A binder at this site has to cover exposed nonpolar side chains while also satisfying the charges and backbone groups between them, on a surface pieced together from helices, strands and loops. The target is an ArsR/SmtB family transcription factor from Brevundimonas.

Target sequence: MINRPEVEGVVGVLRGIGSPVRWVILNHLTLGPCVVGALIEATGESQSTVSQHLHLLHQLGLVQCKKRSVWREYSLTPTVARFLRQIQSLAATLTPQE

Starting minibinder, 89 residues: MALTEKKKEFLREVRRFMDLFVGWFDAEFDPEKIKTLEEYNEFMEDVLEGFDFIITRPWYASERTRELARILAPIIAKRYRELRKEDLQ

Computed backbone of the complex, before any changes:
């Protein structure tokens, strides 16, 4: 078992993005800030499921949450958005073409 | 500065309209927690801003959801203006 905080941080981030539903959420946020309702529509998942995913992503520092009196808005920082695009580009490079 | 019963009833009606937009508004909102005219006006302005975000941002909502918001937002805005005019009398 590796007990180095920087390794646990990287693994946590990789687990955070390694879910198909969470990837759809993150990719949608690269279009701009949005709310849970938009993410429900984008993923086809329940409100409770989307909220749980957003909570996890927020704890990992992958999304930001701005609360107003009646709504919450989720967004990415430019650094996180760029990181996600780099992973997407890498994955596209590694996909076999027949 | 205390809310009239008309405004309290309107807040409950607005809550029901907001519930049609699953995930857009804070589900923990309780209209009974709004006590002052200032809180009421701030809340109503925020609600109308939320509907504007739904209507004007294509990535925010499906076309069906935007259409529903386009129907409800003017109704809410009209009633809000009517009740606000009564404050001047």

Nothing here is measured: the structures are predicted, and every binding outcome is inferred from them.

At the outset, the binder loop from Val22 to Asp26 reaches target Gly37 and Val70, while a second loop, carrying Trp59 and Tyr60, meets target His28, Pro33 and Cys34. Each variant is made from the best design so far, which I'll call the baseline.

W59V appears to have no real effect on predicted binding. Binder Trp59 hydrogen-bonds through its backbone to target His28, which valine only grazes. The large indole seems to contribute little, and the baseline stays as it is.

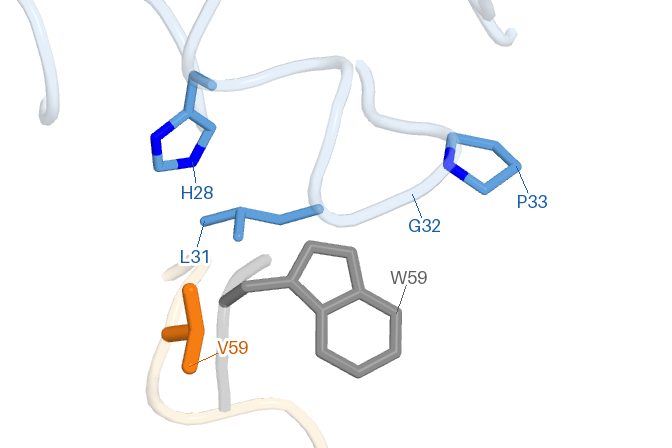
W59V beside target His28, Leu31, Gly32 and Pro33, with the old side chain gray, the new one orange and target residues blue. Here and below, any dashes link polar atoms that lie close in one sampled model; the description keeps to bonds found in a majority of the models.

The W59Y variant is expected to bind more strongly than the baseline. Tyrosine keeps the backbone bond to target His28 and adds packing against both His28 and Leu31, while binder Tyr60 gains a backbone hydrogen bond with target Val35. A single ring probably fits this helical surface better than tryptophan or valine does. W59Y is carried forward.

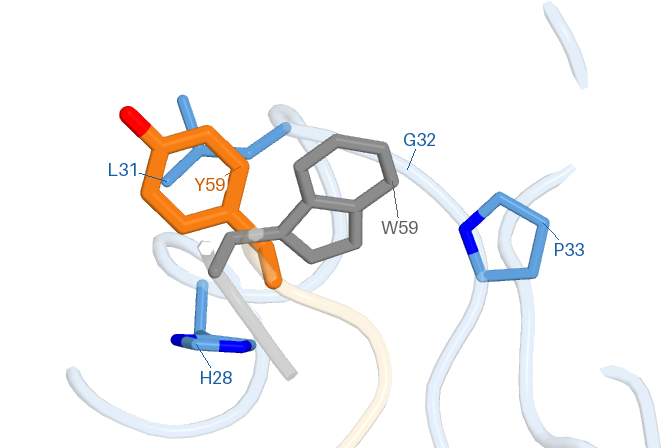
W59Y beside target His28, Leu31, Gly32 and Pro33.

The G23R mutant should, by prediction, bind less avidly than the baseline. Binder Gly23 makes backbone-to-backbone hydrogen bonds with target Val36 and Gly37, and arginine loses both. Such a close approach may leave no room for a side chain.

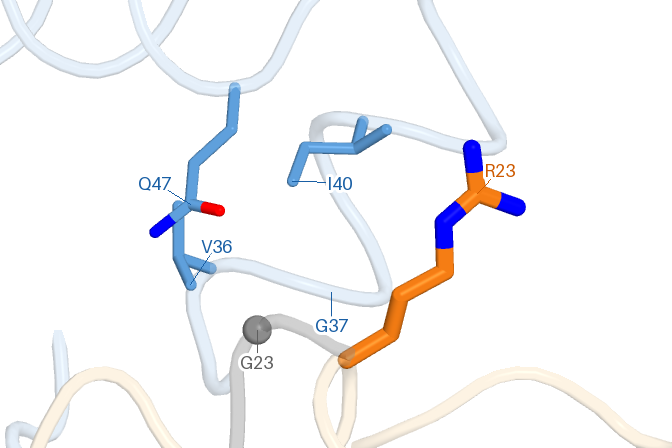
G23R with target Val36, Gly37, Ile40 and Gln47.

E49K appears to leave modelled binding unchanged. Glu49, on binder helix 2, only brushes target Trp71, and lysine is similarly loose against Trp71 and Arg68. Contact this marginal may be why reversing the charge matters so little. Glutamate stays.

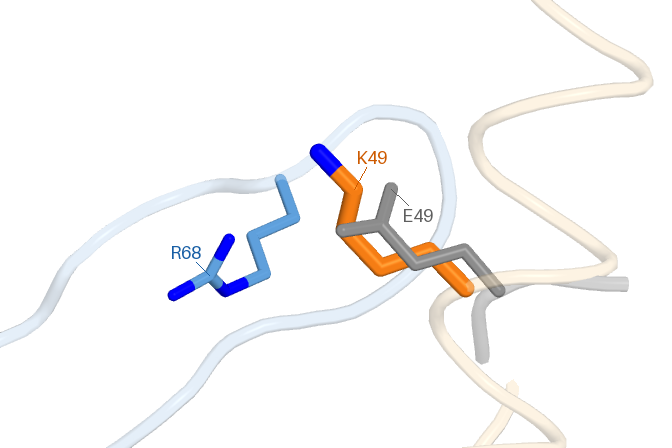
E49K near target Arg68.

The Y60L variant is expected to show weaker binding. Binder Tyr60 lies against target Pro33, Cys34, Val35 and Glu73, pairs backbones with Val35, and hydrogen-bonds to Trp71 and Glu73. Leucine retains only the Cys34 contact, suggesting that hydrophobicity alone cannot replace a flat ring with a polar tip.

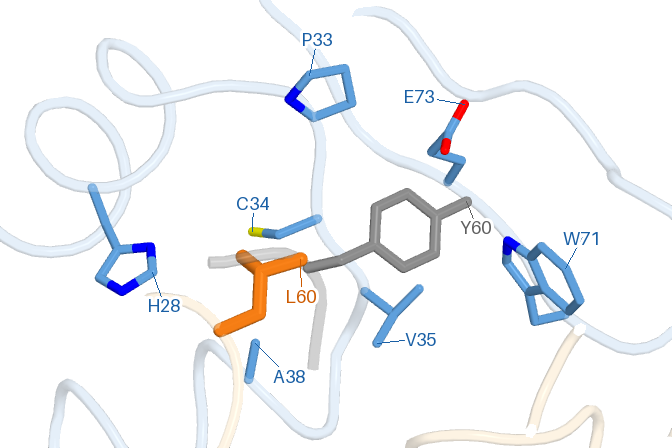
Y60L among target residues including Pro33, Cys34, Val35, Trp71 and Glu73.

The Y40A mutant is predicted to bind much as the baseline does. Neither residue at this position on binder helix 2 makes lasting contact with the target, so the interface has little to lose. The mutation is not kept.

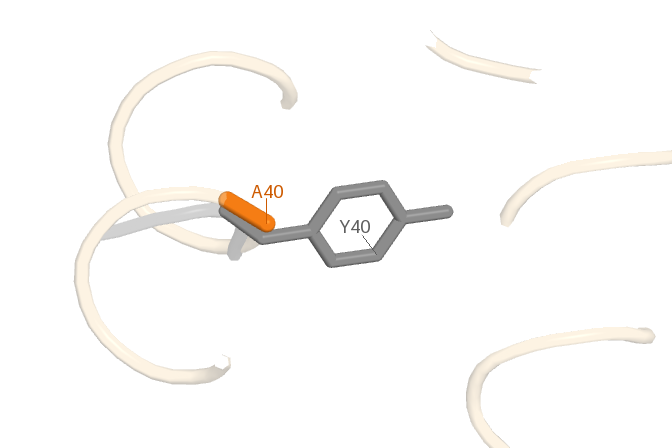
Y40A, with no target residue close enough to draw.

Y60Q appears to impair predicted binding. Glutamine hydrogen-bonds to the backbone of target Pro33 and rests against Cys34 and Ala38, but gives up tyrosine's bonds to Val35, Trp71 and Glu73. A new salt bridge from binder Arg57 to target Glu73 apparently cannot compensate. Together with Y60L, this suggests the position needs both ring packing and hydrogen bonding.

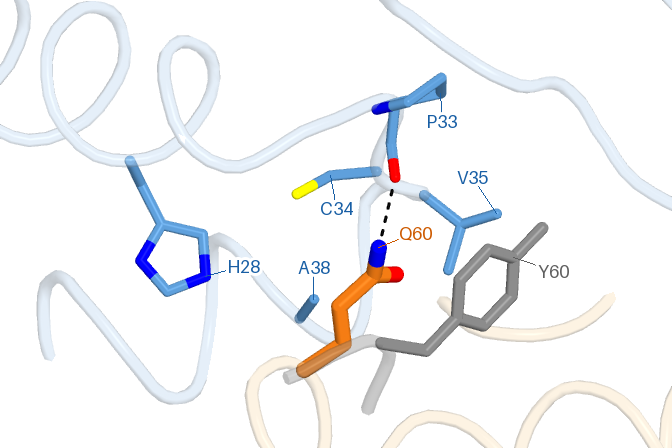
Y60Q near target His28, Pro33, Cys34, Val35 and Ala38, with the old binder laid onto the new pose.

The D46E variant is expected to bind more weakly. Asp46, on binder helix 2, hydrogen-bonds to target Ser69, whereas glutamate touches that serine without the bond. The charge is the same, so the likely problem is an extra methylene that misplaces the carboxylate.

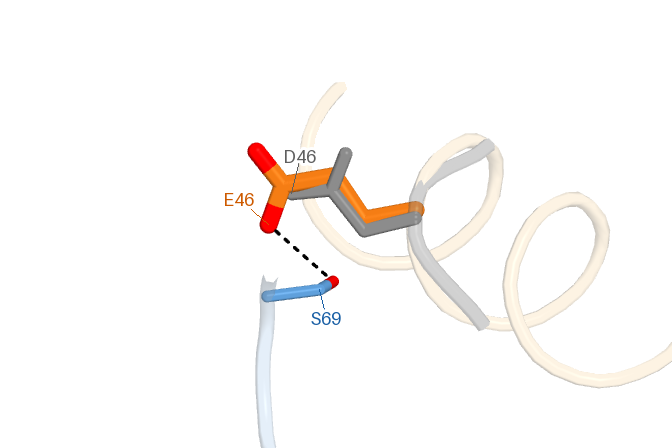
D46E next to target Ser69.

The A61Q mutant should bind less avidly, as modelled. Ala61, in the binder's second loop, skims target Val35 and Ala38, while Gln61 makes a hydrogen bond from its backbone to target Glu41. The contacts don't explain the decline, and they show that an added bond is no guarantee of improvement.

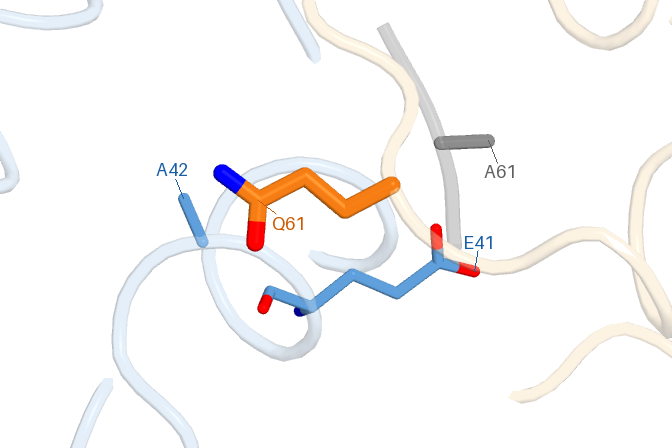
A61Q near target Glu41 and Ala42, with the old binder superimposed on the new pose.

G23L appears to weaken computed binding. Like arginine, leucine forfeits the backbone bonds to target Val36 and Gly37. The disturbance also spreads: binder Asp26 loses its salt bridge to target Lys67 and its backbone bond to Val70, and binder Asp46 loses its bond to target Ser69. Since leucine is neutral, bulk or backbone geometry is a likelier cause than charge.

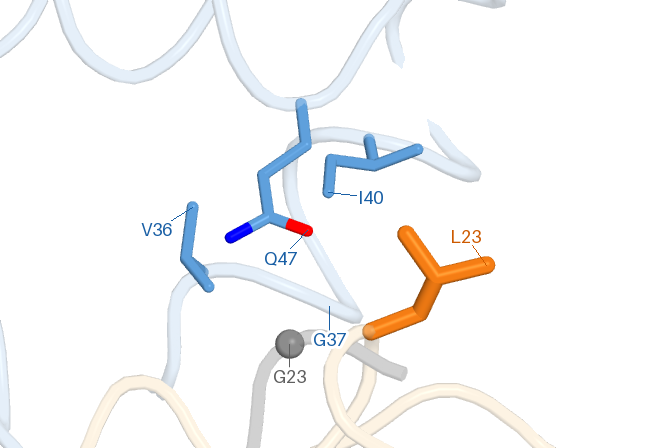
G23L with target Val36, Gly37, Ile40 and Gln47.

The D26A variant is predicted to show weaker binding. Binder Asp26 pairs its charge with target Lys67 and holds target Val70 through packing and a backbone hydrogen bond. Alanine keeps only glancing contacts. Because even the backbone bond goes, the carboxylate may help position this loop.

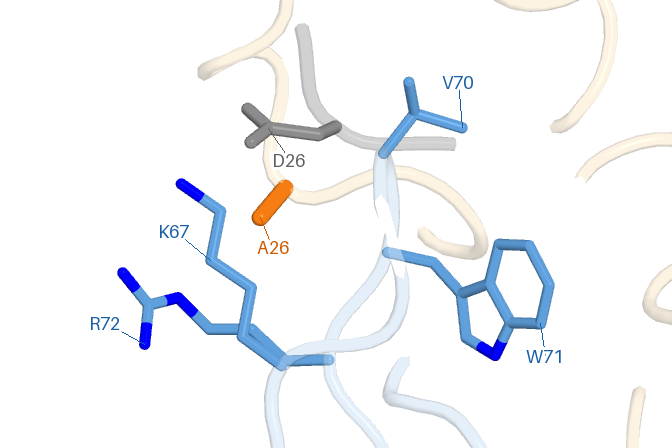
D26A with target Lys67, Val70, Trp71 and Arg72.

The F43L mutant is expected to bind less avidly. Phe43, on binder helix 2, presses against target Val70, which leucine scarcely reaches. Binder Gly23 also loses both backbone bonds to the target, so the ring may help seat the wider interface.

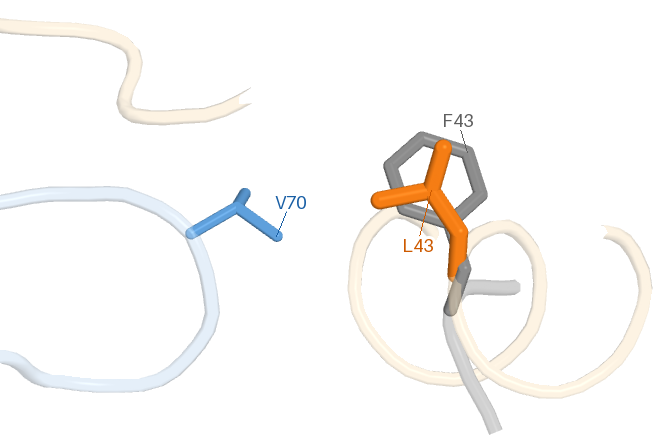
F43L beside target Val70.

P31V appears to improve predicted binding. Neither residue at this binder loop position contacts the target consistently, and the salt bridge from binder Asp26 to target Lys67 drops out, so the contacts offer no explanation. Releasing proline's backbone constraint might let the loop settle differently, but that is a guess. P31V joins W59Y in the baseline.

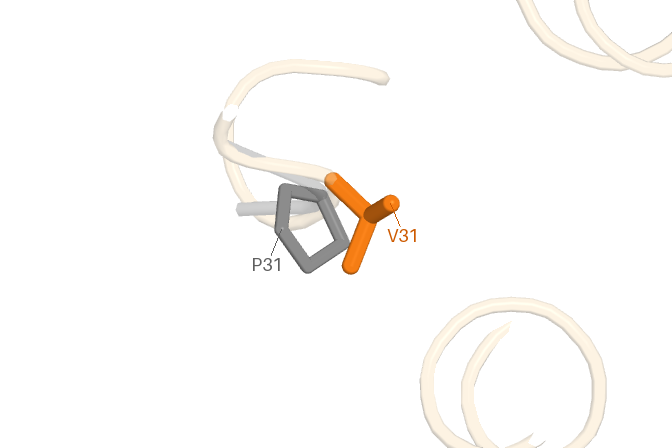
P31V, with no target residue near enough to show.

The W24F variant is expected to show stronger binding. In the binder's first loop, phenylalanine packs against target Val35 and Trp71 just as tryptophan does. Elsewhere, binder Glu49 trades a salt bridge with target Arg68 for contact with Trp71, and binder Gly23 loses its bond to target Val36. The smaller ring may fit more comfortably, though the contacts don't establish that. W24F is kept.

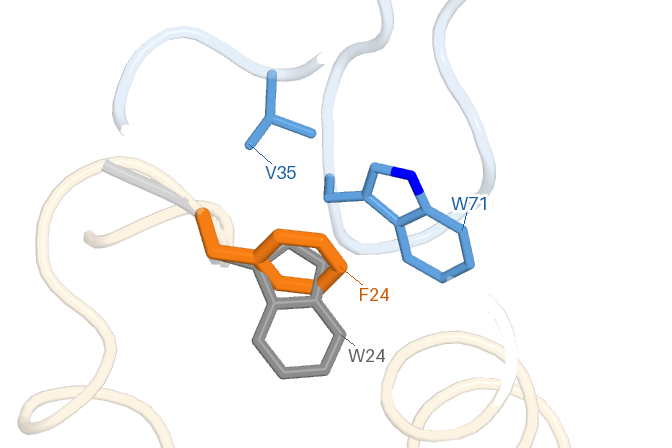
W24F with target Val35 and Trp71.

The Y60Q mutant, made on this updated baseline, is predicted to bind far less avidly. Glutamine hydrogen-bonds to the backbones of target Pro33 and Val35, but again loses Trp71 and Glu73. Binder Phe24 also parts from target Trp71, and binder Phe53 from target Arg68, suggesting that the tyrosine supports packing beyond its own.

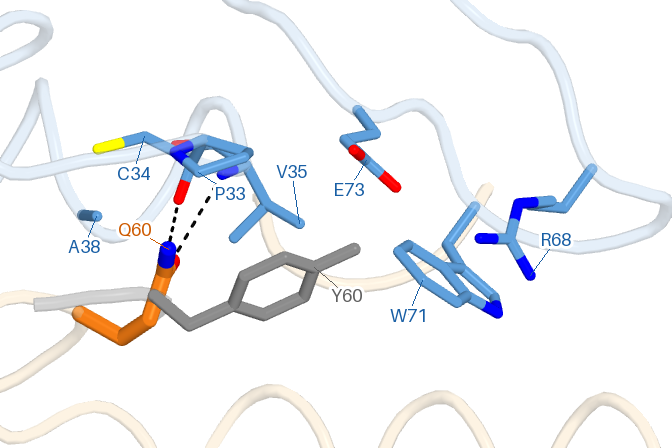
Y60Q among target Pro33, Cys34, Val35, Ala38, Arg68, Trp71 and Glu73.

F24R appears to impair modelled binding severely. Arginine abandons the ring's contacts with target Val35 and Trp71 and merely brushes Gln47. Binder Gly23 and Asp26 lose their backbone bonds to target Gly37 and Val70, respectively. A flexible, charged side chain is presumably a poor match for this nonpolar patch.

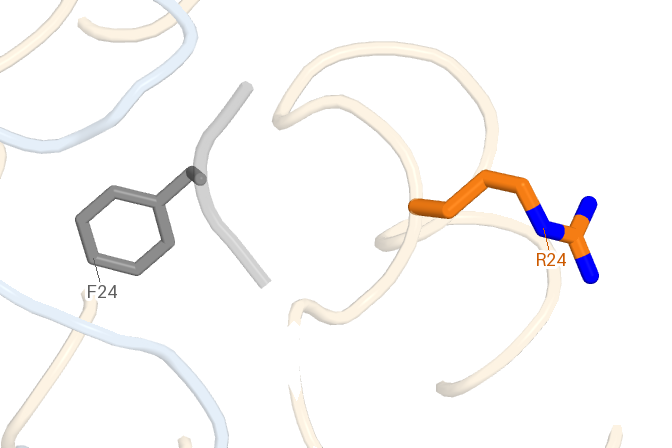
F24R, with the old binder laid onto the new pose and no target residue close enough to draw.

The G23K variant is expected to bind far more weakly than the baseline. Lysine loses glycine's backbone bond to target Gly37 and only grazes Val36, Ile40 and Gln47. As with arginine and leucine, the side chain probably keeps the two backbones apart.

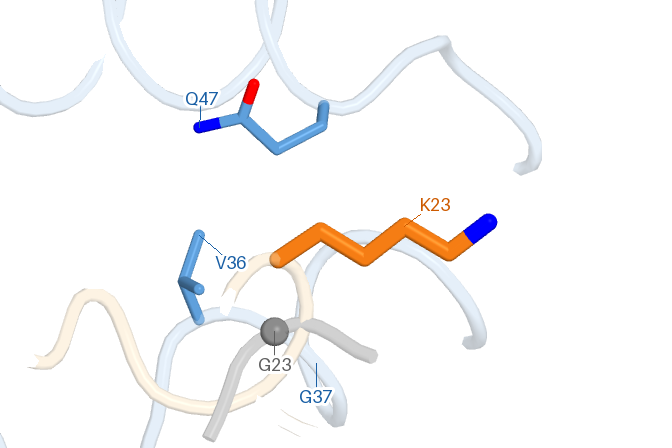
G23K with target Val36, Gly37 and Gln47.

The best design overall combines W24F, P31V and W59Y. It is predicted to bind far better than the starting design, and its interface is modelled with confidence.

Final sequence: MALTEKKKEFLREVRRFMDLFVGFFDAEFDVEKIKTLEEYNEFMEDVLEGFDFIITRPYYASERTRELARILAPIIAKRYRELRKEDLQ

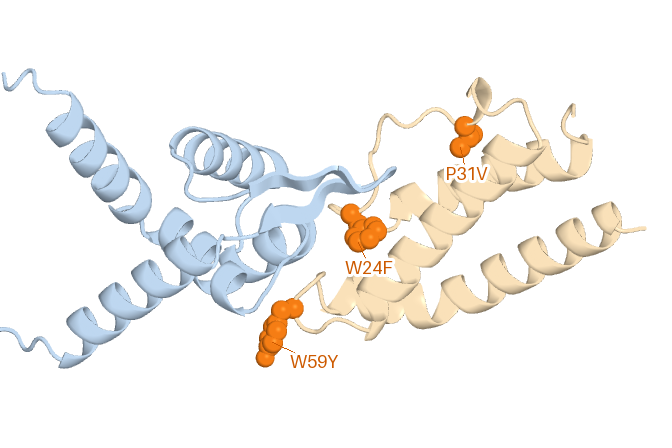
The final complex, with the target pale blue, the binder pale orange and side chains that differ from the start as orange spheres.

Against this target, the predictions favor close backbone pairing supported by well-fitted aromatic rings. In the binder's first loop, that means Gly23 against target Gly37, Phe24 on target Val35 and Trp71, and Asp26 at target Val70 and Lys67, with the salt bridge present again in the final model. On binder helix 2, they favor Phe43 covering target Val70 and the short carboxylate of Asp46 meeting target Ser69. In the second loop, they favor Tyr59 over target His28 and Leu31, and Tyr60 linking target Val35 with Trp71 and Glu73.

Binder position 31 fares better with valine than proline for unclear reasons, while positions 40 and 49 tolerate the mutations tried. The predictions argue against a bulky side chain at 23, arginine at 24, removing the carboxylate at 26 or extending it at 46, glutamine at 61, and giving up the ring at 43 or 60.